Interviewer: A phenylalanine on one of the target's strands lies against the binder's second helix. The target is a glyoxalase/bleomycin resistance protein/dioxygenase from Actinomycetota.

Its sequence is: MSPIEHRLFQQSWPEGEYRFFQQGFLVDDVLAAAARWARVFGVGPFHVMPAFDQTALHRGAEATITLQVAVAQAGPVQIELIQQHCDRPSVFRDWSRGGTCAFHQLATVTPDYDKKKAHYEGLGYEIVTESLSGRFRVAFVDTVADFGFYTEVVESTPGFLANLGKIARASEAWDGTDPVRMLGPDGRVK

The starting 87-residue minibinder is: STKEKLAEKLLAYAKEQGGAGLAMMNLLINVYLIDDDDDDEISEEDIENIFLDFISVLGLDEDDEEEAEKREEAWELFQEMLEEAKQ

A model of the two together, with the target as the first chain:
């Protein structure tokens, strides 16, 4: 049973919502960071996506940025490592700091995206970034001043929930070998 | 393998239709991480979830009545790709 499907991550209000399911970190080199996390913490295996373009409305301006991410389950929470390969403005560039890895965000998933946005806006938080990817939507809420991180809101889809389960099960079955696994044409999962 | 061939076919078609971004990541995860490593017997649950990712990448809503014909066409194409990947 995956951590996402475990009752501890479900709550009756808001119904069907998983609160914080993922911790996101900005990194300079997603492959090196994944290897380091695996070596230092025993977290893995990391599944590394090919770099991809994502168009977002960020602080009122549309931009397409190039991202590369790696994900692995660490007990009840997923770790996401995020590398931006371009210099365009984004929520990832708003967060300026030194070093090779920095905590950036906590992610939530919701079945009612518009309601969750309205919730944060009604509390006075700004939605600084929105993107549409296929049919599901992602927002970043500027909660930094109060909490020290951005809050990511991901629209729930059955496919997204299934992928969370698959990542968690890969960690449960992991024997410590091949800790960094590229998905897609250049580095298929083995 | 079947999952590798299916992934290649789905990615090629999605790129042709302008699909990109995080929805493509979900599709890749769901195809490449088919549970229990038996890609010759992809479960009905996996097939359904992969298809839902596929139509999401294509910009189709699973519940939009006005898109029902496009979803049916996508399903037929998806089934053809799956059968070809098994060969």

How should we read changes to this binder?

Designer: That phenylalanine is target Phe136, in a site that also takes in Met49, Phe52 and a helix bearing Asn163 and Lys166. All mutations are in the binder, and each variant is compared with the best design so far. Every structure, gain, loss and neutral effect is a computational estimate, not a measurement.

Interviewer: What about p.Leu33Phe with p.Gly59Gln? Both are in loops: Leu33 rests against target His47 and Lys166, while Gly59 grazes target Gly134 and Arg135.

Designer: The pair is predicted to destabilize the complex. No reliable binding arrangement emerges, so crowding by the larger side chains is only a guess.

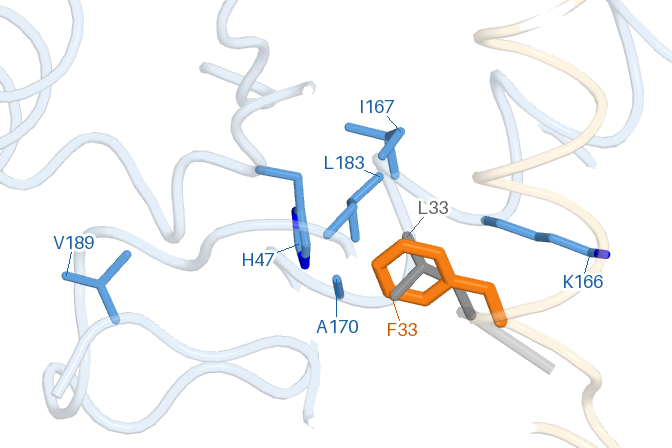
Binder p.Leu33Phe is shown near target His47 and Lys166, with the old side chain gray, the new one orange and target residues blue. Only one of the repeated predictions is pictured each time, with dashes for its possible hydrogen bonds; the text follows the consensus of the predictions, so the two can differ.

Interviewer: And p.Gly21Lys with p.Asn30Met? Loop residue Gly21 skims target Phe52, Asp53, Gln54 and Ser133; Asn30, in helix two, has a backbone hydrogen bond with target Lys166.

Designer: Strong destabilization is predicted, with the binder's placement uncertain. Lysine may not fit where glycine does.

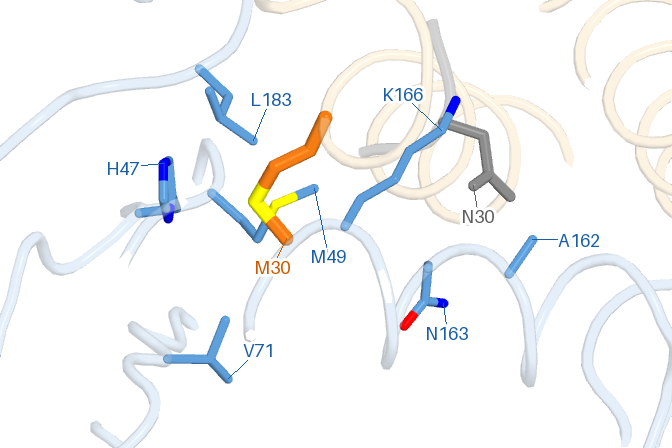
Binder p.Asn30Met is overlaid on the earlier pose, near target Asn163 and Lys166.

Interviewer: Take p.Ile34Arg with p.Ser56Val. Loop residue Ile34 just reaches target Lys166, and Ser56, in helix three, brushes target Gly134 through Phe136.

Designer: They are predicted to destabilize the complex greatly. The new contacts are unresolved, though arginine might repel target Lys166.

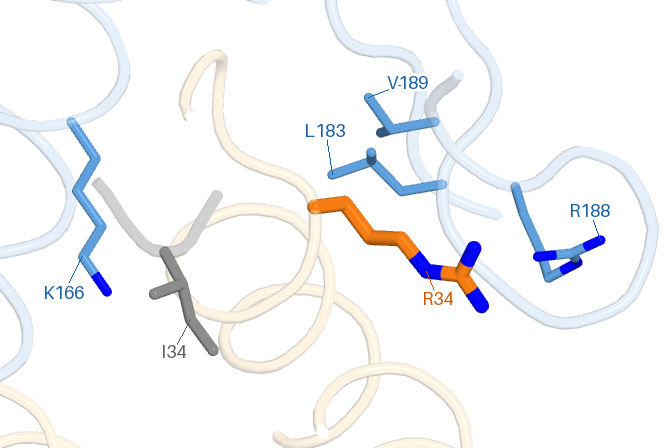
Binder p.Ile34Arg is overlaid on the earlier pose, near target Lys166 and Arg188.

Interviewer: How about p.Gly21Gln with p.Leu28Ile? Gly21 makes only glancing contacts, and Leu28, in helix two, leans on target Pro50.

Designer: The prediction is a much less stable complex with no dependable geometry. Losing glycine's flexibility could hurt, as could a beta-branched residue in a helix.

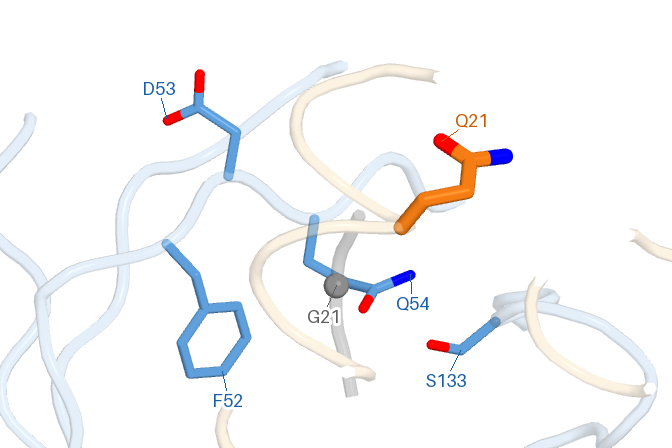
Binder p.Gly21Gln is overlaid on the earlier pose, near target Phe52 and Gln54.

Interviewer: What of p.Gly21Leu with p.Leu22Ser? Beside that glycine, helical Leu22 contacts target Phe52 and Phe136, with backbone hydrogen bonds to target Gln54 and Ser133.

Designer: This variant is predicted to destabilize the complex. Without a trustworthy structure, the cause stays open.

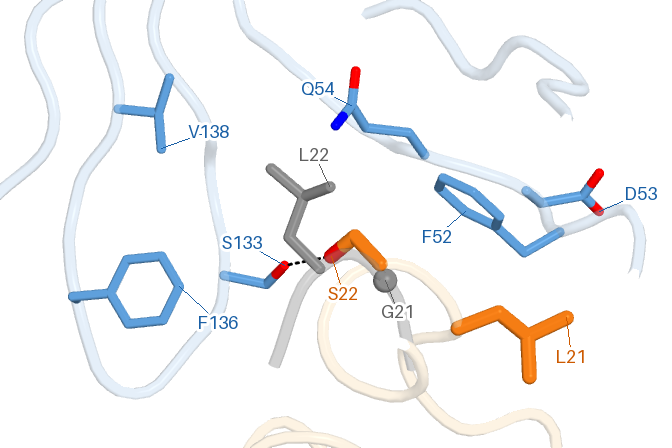
Binder p.Leu22Ser and p.Gly21Leu appear with target Phe52 and Phe136.

Interviewer: Consider p.Glu4Lys with p.Asp61Ser. Glu4, in helix one, touches target Arg188; loop residue Asp61 forms a salt bridge with target Arg135.

Designer: A large loss of stability is predicted, and the docking is uncertain. Removing negative charge beside two target arginines is a plausible cause.

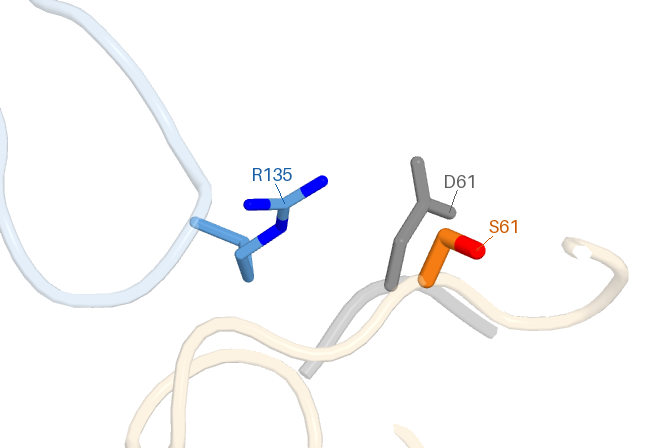
Binder p.Asp61Ser is overlaid on the earlier pose, beside target Arg135.

Interviewer: And p.Glu4Ile with p.Leu33Glu, changing the residue against target Arg188 and the one against target His47 and Lys166?

Designer: Together they are predicted to destabilize the complex severely. No clear pose results, but position 33 may be too sheltered for a charge.

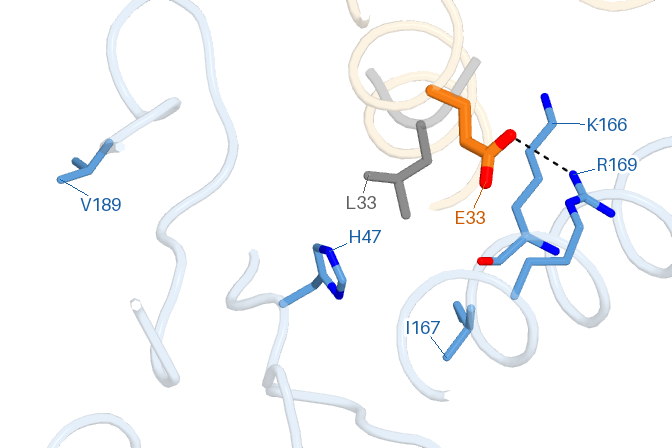
Binder p.Leu33Glu appears with target His47, Lys166 and Ile167.

Interviewer: What about the loop mutations p.Gly59Trp and p.Glu67Gln? Gly59 grazes target Gly134 and Arg135; Glu67 has no lasting target contact.

Designer: The complex is predicted to be far less stable. Tryptophan may be too bulky, though there is no reliable pose to confirm it. The starting sequence remains the best design so far.

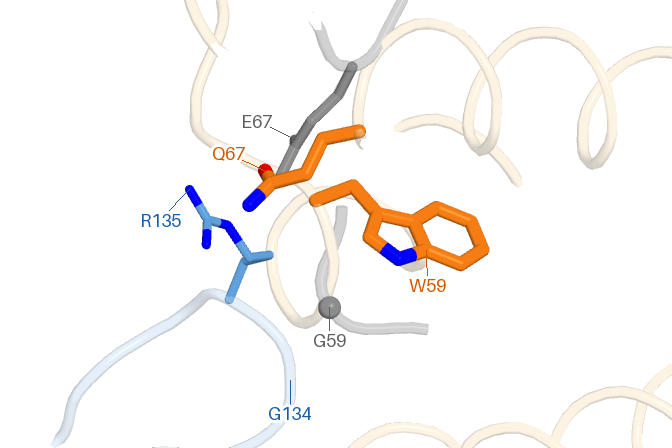
Binder p.Gly59Trp and p.Glu67Gln are overlaid on the earlier pose, with target Gly134 and Arg135.

Interviewer: Take p.Ala20Gly, p.Leu22Gln and p.Ser56Asp. Loop residue Ala20 skims target Asp53 and Ser133, Leu22 contacts target Phe52 and Phe136, and Ser56 brushes target Gly134 through Phe136.

Designer: These are predicted to stabilize the complex, and all three carry forward. Gly20 remains a glancing contact, and Gln22 keeps target Phe136. Asp56 settles against target Gly134 and Arg135, hydrogen-bonding to the arginine's backbone. A carboxylate probably suits that loop, although its contribution isn't isolated.

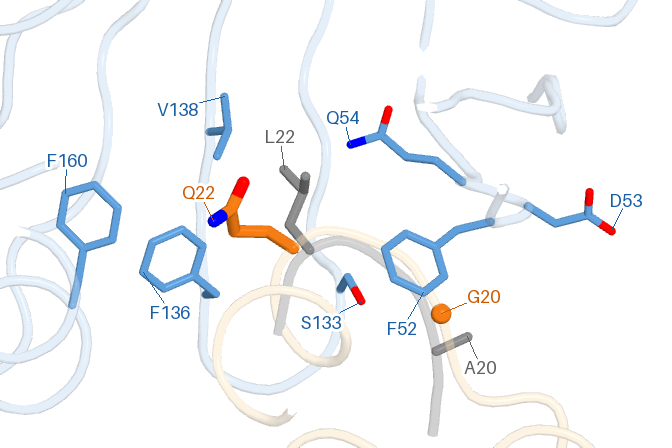
Binder p.Leu22Gln and p.Ala20Gly appear with target Phe52, Ser133 and Phe136.

Interviewer: How about p.Ala23Ser with p.Met25Gln, in helix two? Ala23 now has no steady partner, while Met25 touches target Met49, Val69 and Val71.

Designer: Stabilization is predicted, so both are kept. Ser23 lightly meets target Ser133 through Phe136, and Gln25 retains target Met49. Elsewhere, binder Asp56 gains a backbone-to-backbone hydrogen bond with target Arg135, and binder Asp35 a salt bridge with target Arg169. The benefit may come from better overall seating.

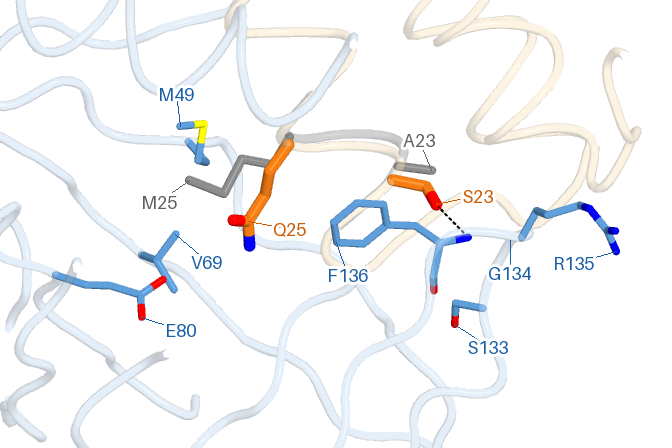
Binder p.Met25Gln and p.Ala23Ser appear with target Met49, Val69 and Ser133.

Interviewer: And p.Glu4Asp with p.Asp53Asn? Binder Glu4 currently lacks a steady contact; binder Asp53, in helix three, just reaches target Gly159.

Designer: This pair is predicted to stabilize the complex and is retained. Asp4 forms a salt bridge with target Arg188, while Asn53 hydrogen-bonds to target Asn163 and the backbone of target Gly159. Unlike aspartate, asparagine can donate a hydrogen bond to a carbonyl, which may help here.

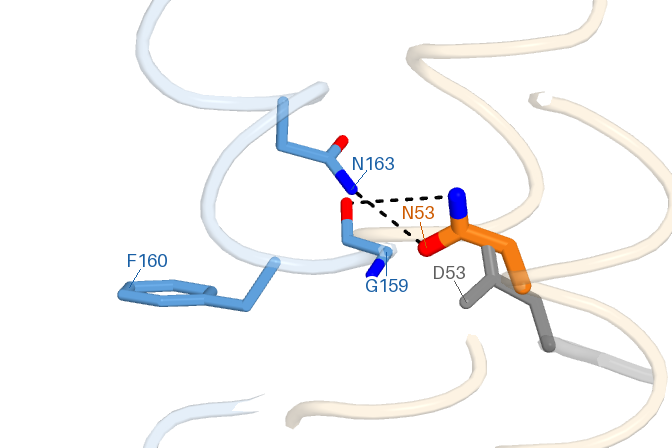
Binder p.Asp53Asn appears with target Gly159, Phe160 and Asn163.

Interviewer: What of three loop mutations, p.Gly20Asn, p.Gly21Ser and p.Gly59Asn? Gly20 has a backbone hydrogen bond to target Ser133; the others only graze the target.

Designer: Predicted stability is about the same, so none is adopted. Asn20, Ser21 and Asn59 hydrogen-bond to the target backbone at Phe136, Asp53 and Arg135, respectively. However, binder Gln22 and Ser23 lose their bonds to target Ser133, perhaps cancelling the gains.

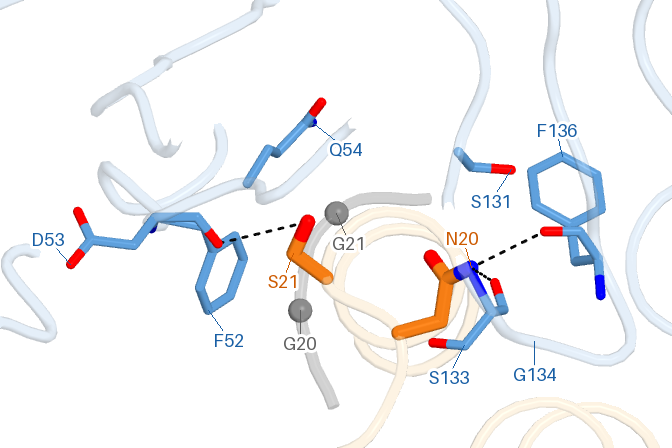
Binder p.Gly21Ser and p.Gly20Asn appear with target Asp53, Ser133 and Phe136.

Interviewer: Consider p.Gly21Ser, p.Ile29Lys and p.Leu52Phe. Gly21 skims target Phe52; Ile29, in helix two, nestles against target Met49, Asn163 and Ile167; Leu52, in helix three, meets target Pro158.

Designer: The combination is predicted to destabilize the complex sharply. Ser21 rests on target Phe52 and the new phenylalanine keeps target Pro158, but Lys29 loses target Ile167. Binder Asp4 also loses its salt bridge. A charge in a hydrophobic patch may be costly, but the mutations can't be separated.

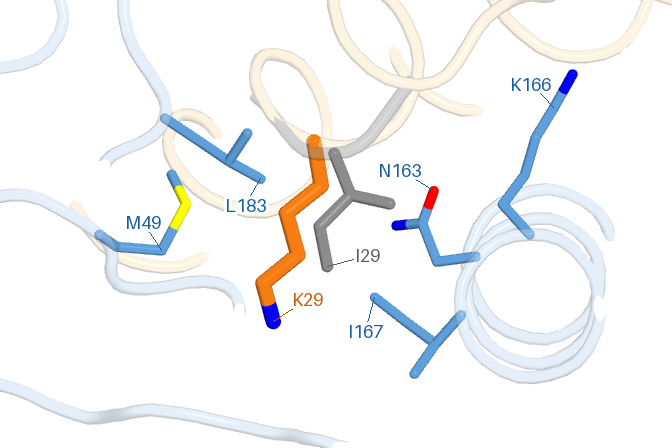
Binder p.Ile29Lys appears with target Met49, Asn163 and Ile167.

Interviewer: How about p.Asn30Ser with p.Glu62Ala? Asn30 lies against target Lys166, and loop residue Glu62 against target Pro158.

Designer: A more stable complex is predicted, and both carry forward. Ser30 only brushes target Asn163, and Ala62 has no steady contact. Binder Asp56 gains packing against target Arg135, while binder Asp4 loses its salt bridge. These contacts don't readily explain the improvement.

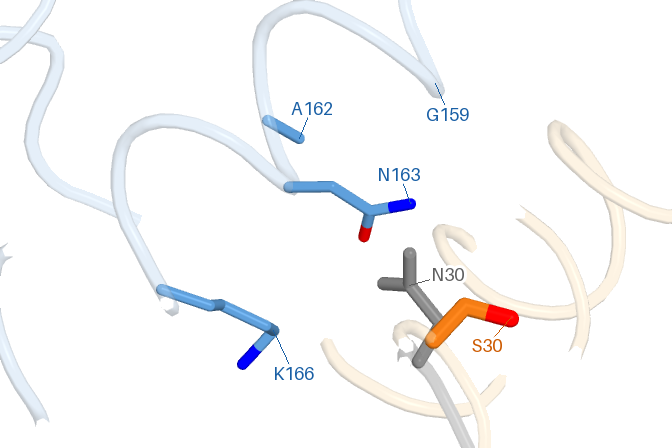
Binder p.Asn30Ser appears with target Asn163 and Lys166.

Interviewer: And p.Tyr32Met with p.Asp56Gln? Tyr32, in helix two, touches target Leu183 and Gly184. Asp56 contacts target Arg135, Phe136 and Thr157, hydrogen-bonding to the arginine and threonine.

Designer: The predicted effect is essentially neutral, so neither is kept. Met32 reaches target His47, Val48, Met49, Met182 and Leu183, with no net benefit for the pair. Gln56 preserves aspartate's contacts, suggesting that hydrogen bonding matters more there than charge.

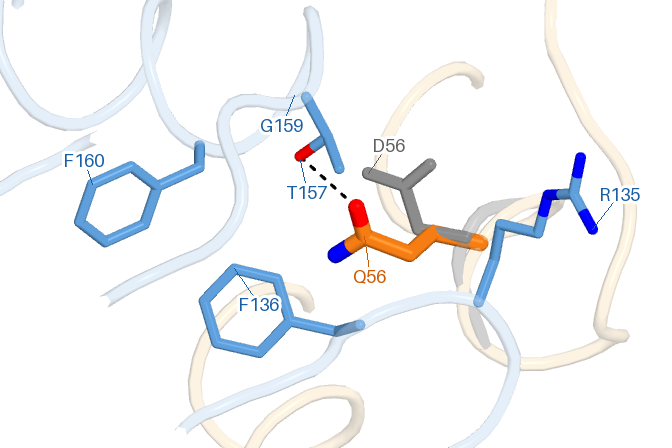
Binder p.Asp56Gln appears with target Arg135, Phe136 and Thr157.

Interviewer: Take p.Gln25Phe with p.Ile29Lys. Gln25 touches target Met49, Phe52 and Val69; Ile29 touches target Met49, Asn163 and Ile167.

Designer: Predicted stability hardly changes, and the best design so far stands. Phe25 adds target Gln54, while Lys29 again loses target Ile167. Lysine is thus tolerated in this setting. The aromatic ring may compensate, or the earlier drop may owe more to lysine's companion mutations.

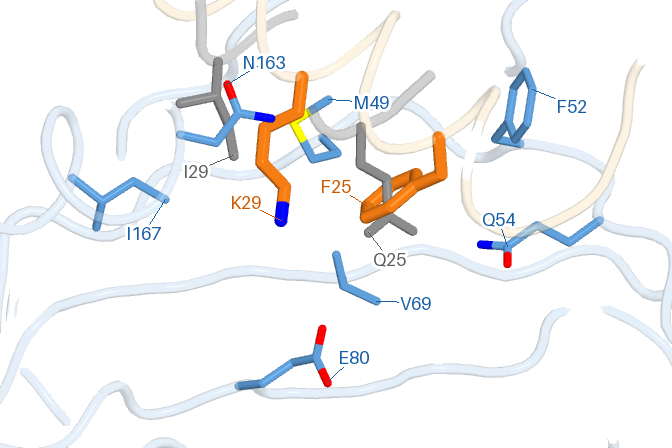
Binder p.Gln25Phe and p.Ile29Lys appear with target Met49, Phe52, Gln54 and Ile167.

Interviewer: What about p.Ser30Gly with p.Asn53His? Ser30 brushes target Asn163, and Asn53 hydrogen-bonds to target Gly159 and Asn163.

Designer: They are predicted to destabilize the complex and are dropped. Both positions keep their contacts, which leaves the loss unexplained, though glycine may loosen helix two.

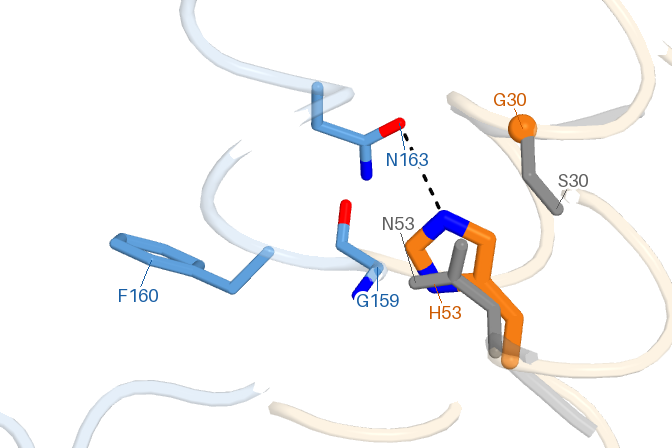
Binder p.Asn53His and p.Ser30Gly appear with target Gly159 and Asn163.

Interviewer: Which design comes out best overall?

Designer: The one combining p.Glu4Asp, p.Ala20Gly, p.Leu22Gln, p.Ala23Ser, p.Met25Gln, p.Asn30Ser, p.Asp53Asn, p.Ser56Asp and p.Glu62Ala. It is predicted to form a far more stable complex than the starting design, with a confidently modelled interface.

Its sequence is: STKDKLAEKLLAYAKEQGGGGQSMQNLLISVYLIDDDDDDEISEEDIENIFLNFIDVLGLDADDEEEAEKREEAWELFQEMLEEAKQ

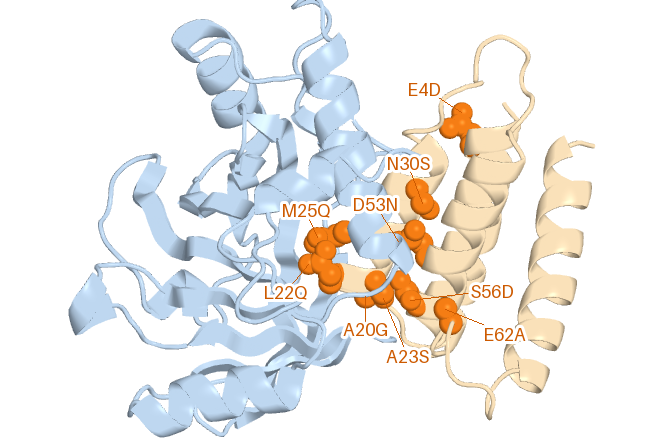
The final complex shows the target in pale blue, the binder in pale orange and side chains that differ from the start as orange spheres.

Interviewer: So what does this target want from a binder?

Designer: The predictions favor hydrophobic packing bordered by hydrogen bonds. Binder Leu28, Ile29, Tyr32 and Leu33 cover the target surface around Met49, Pro50, Ile167 and Leu183. Binder Gly20, Gln22 and Ser23 make backbone hydrogen bonds with target Ser133, and the latter two also lie against target Phe136.

In helix three, they favor polar side chains: asparagine at 53 for target Gly159 and Asn163, and aspartate or glutamine at 56 for target Arg135 and Thr157. Acidic binder residues at 46 and 61 pair with target Lys166 and Arg135.

They disfavor variants with large residues at binder positions 21 or 59, replacements for Leu33, loss of the acids at 4 and 61, or glycine at 30 paired with histidine at 53. Because the mutations always come in groups, each of these preferences remains an inference.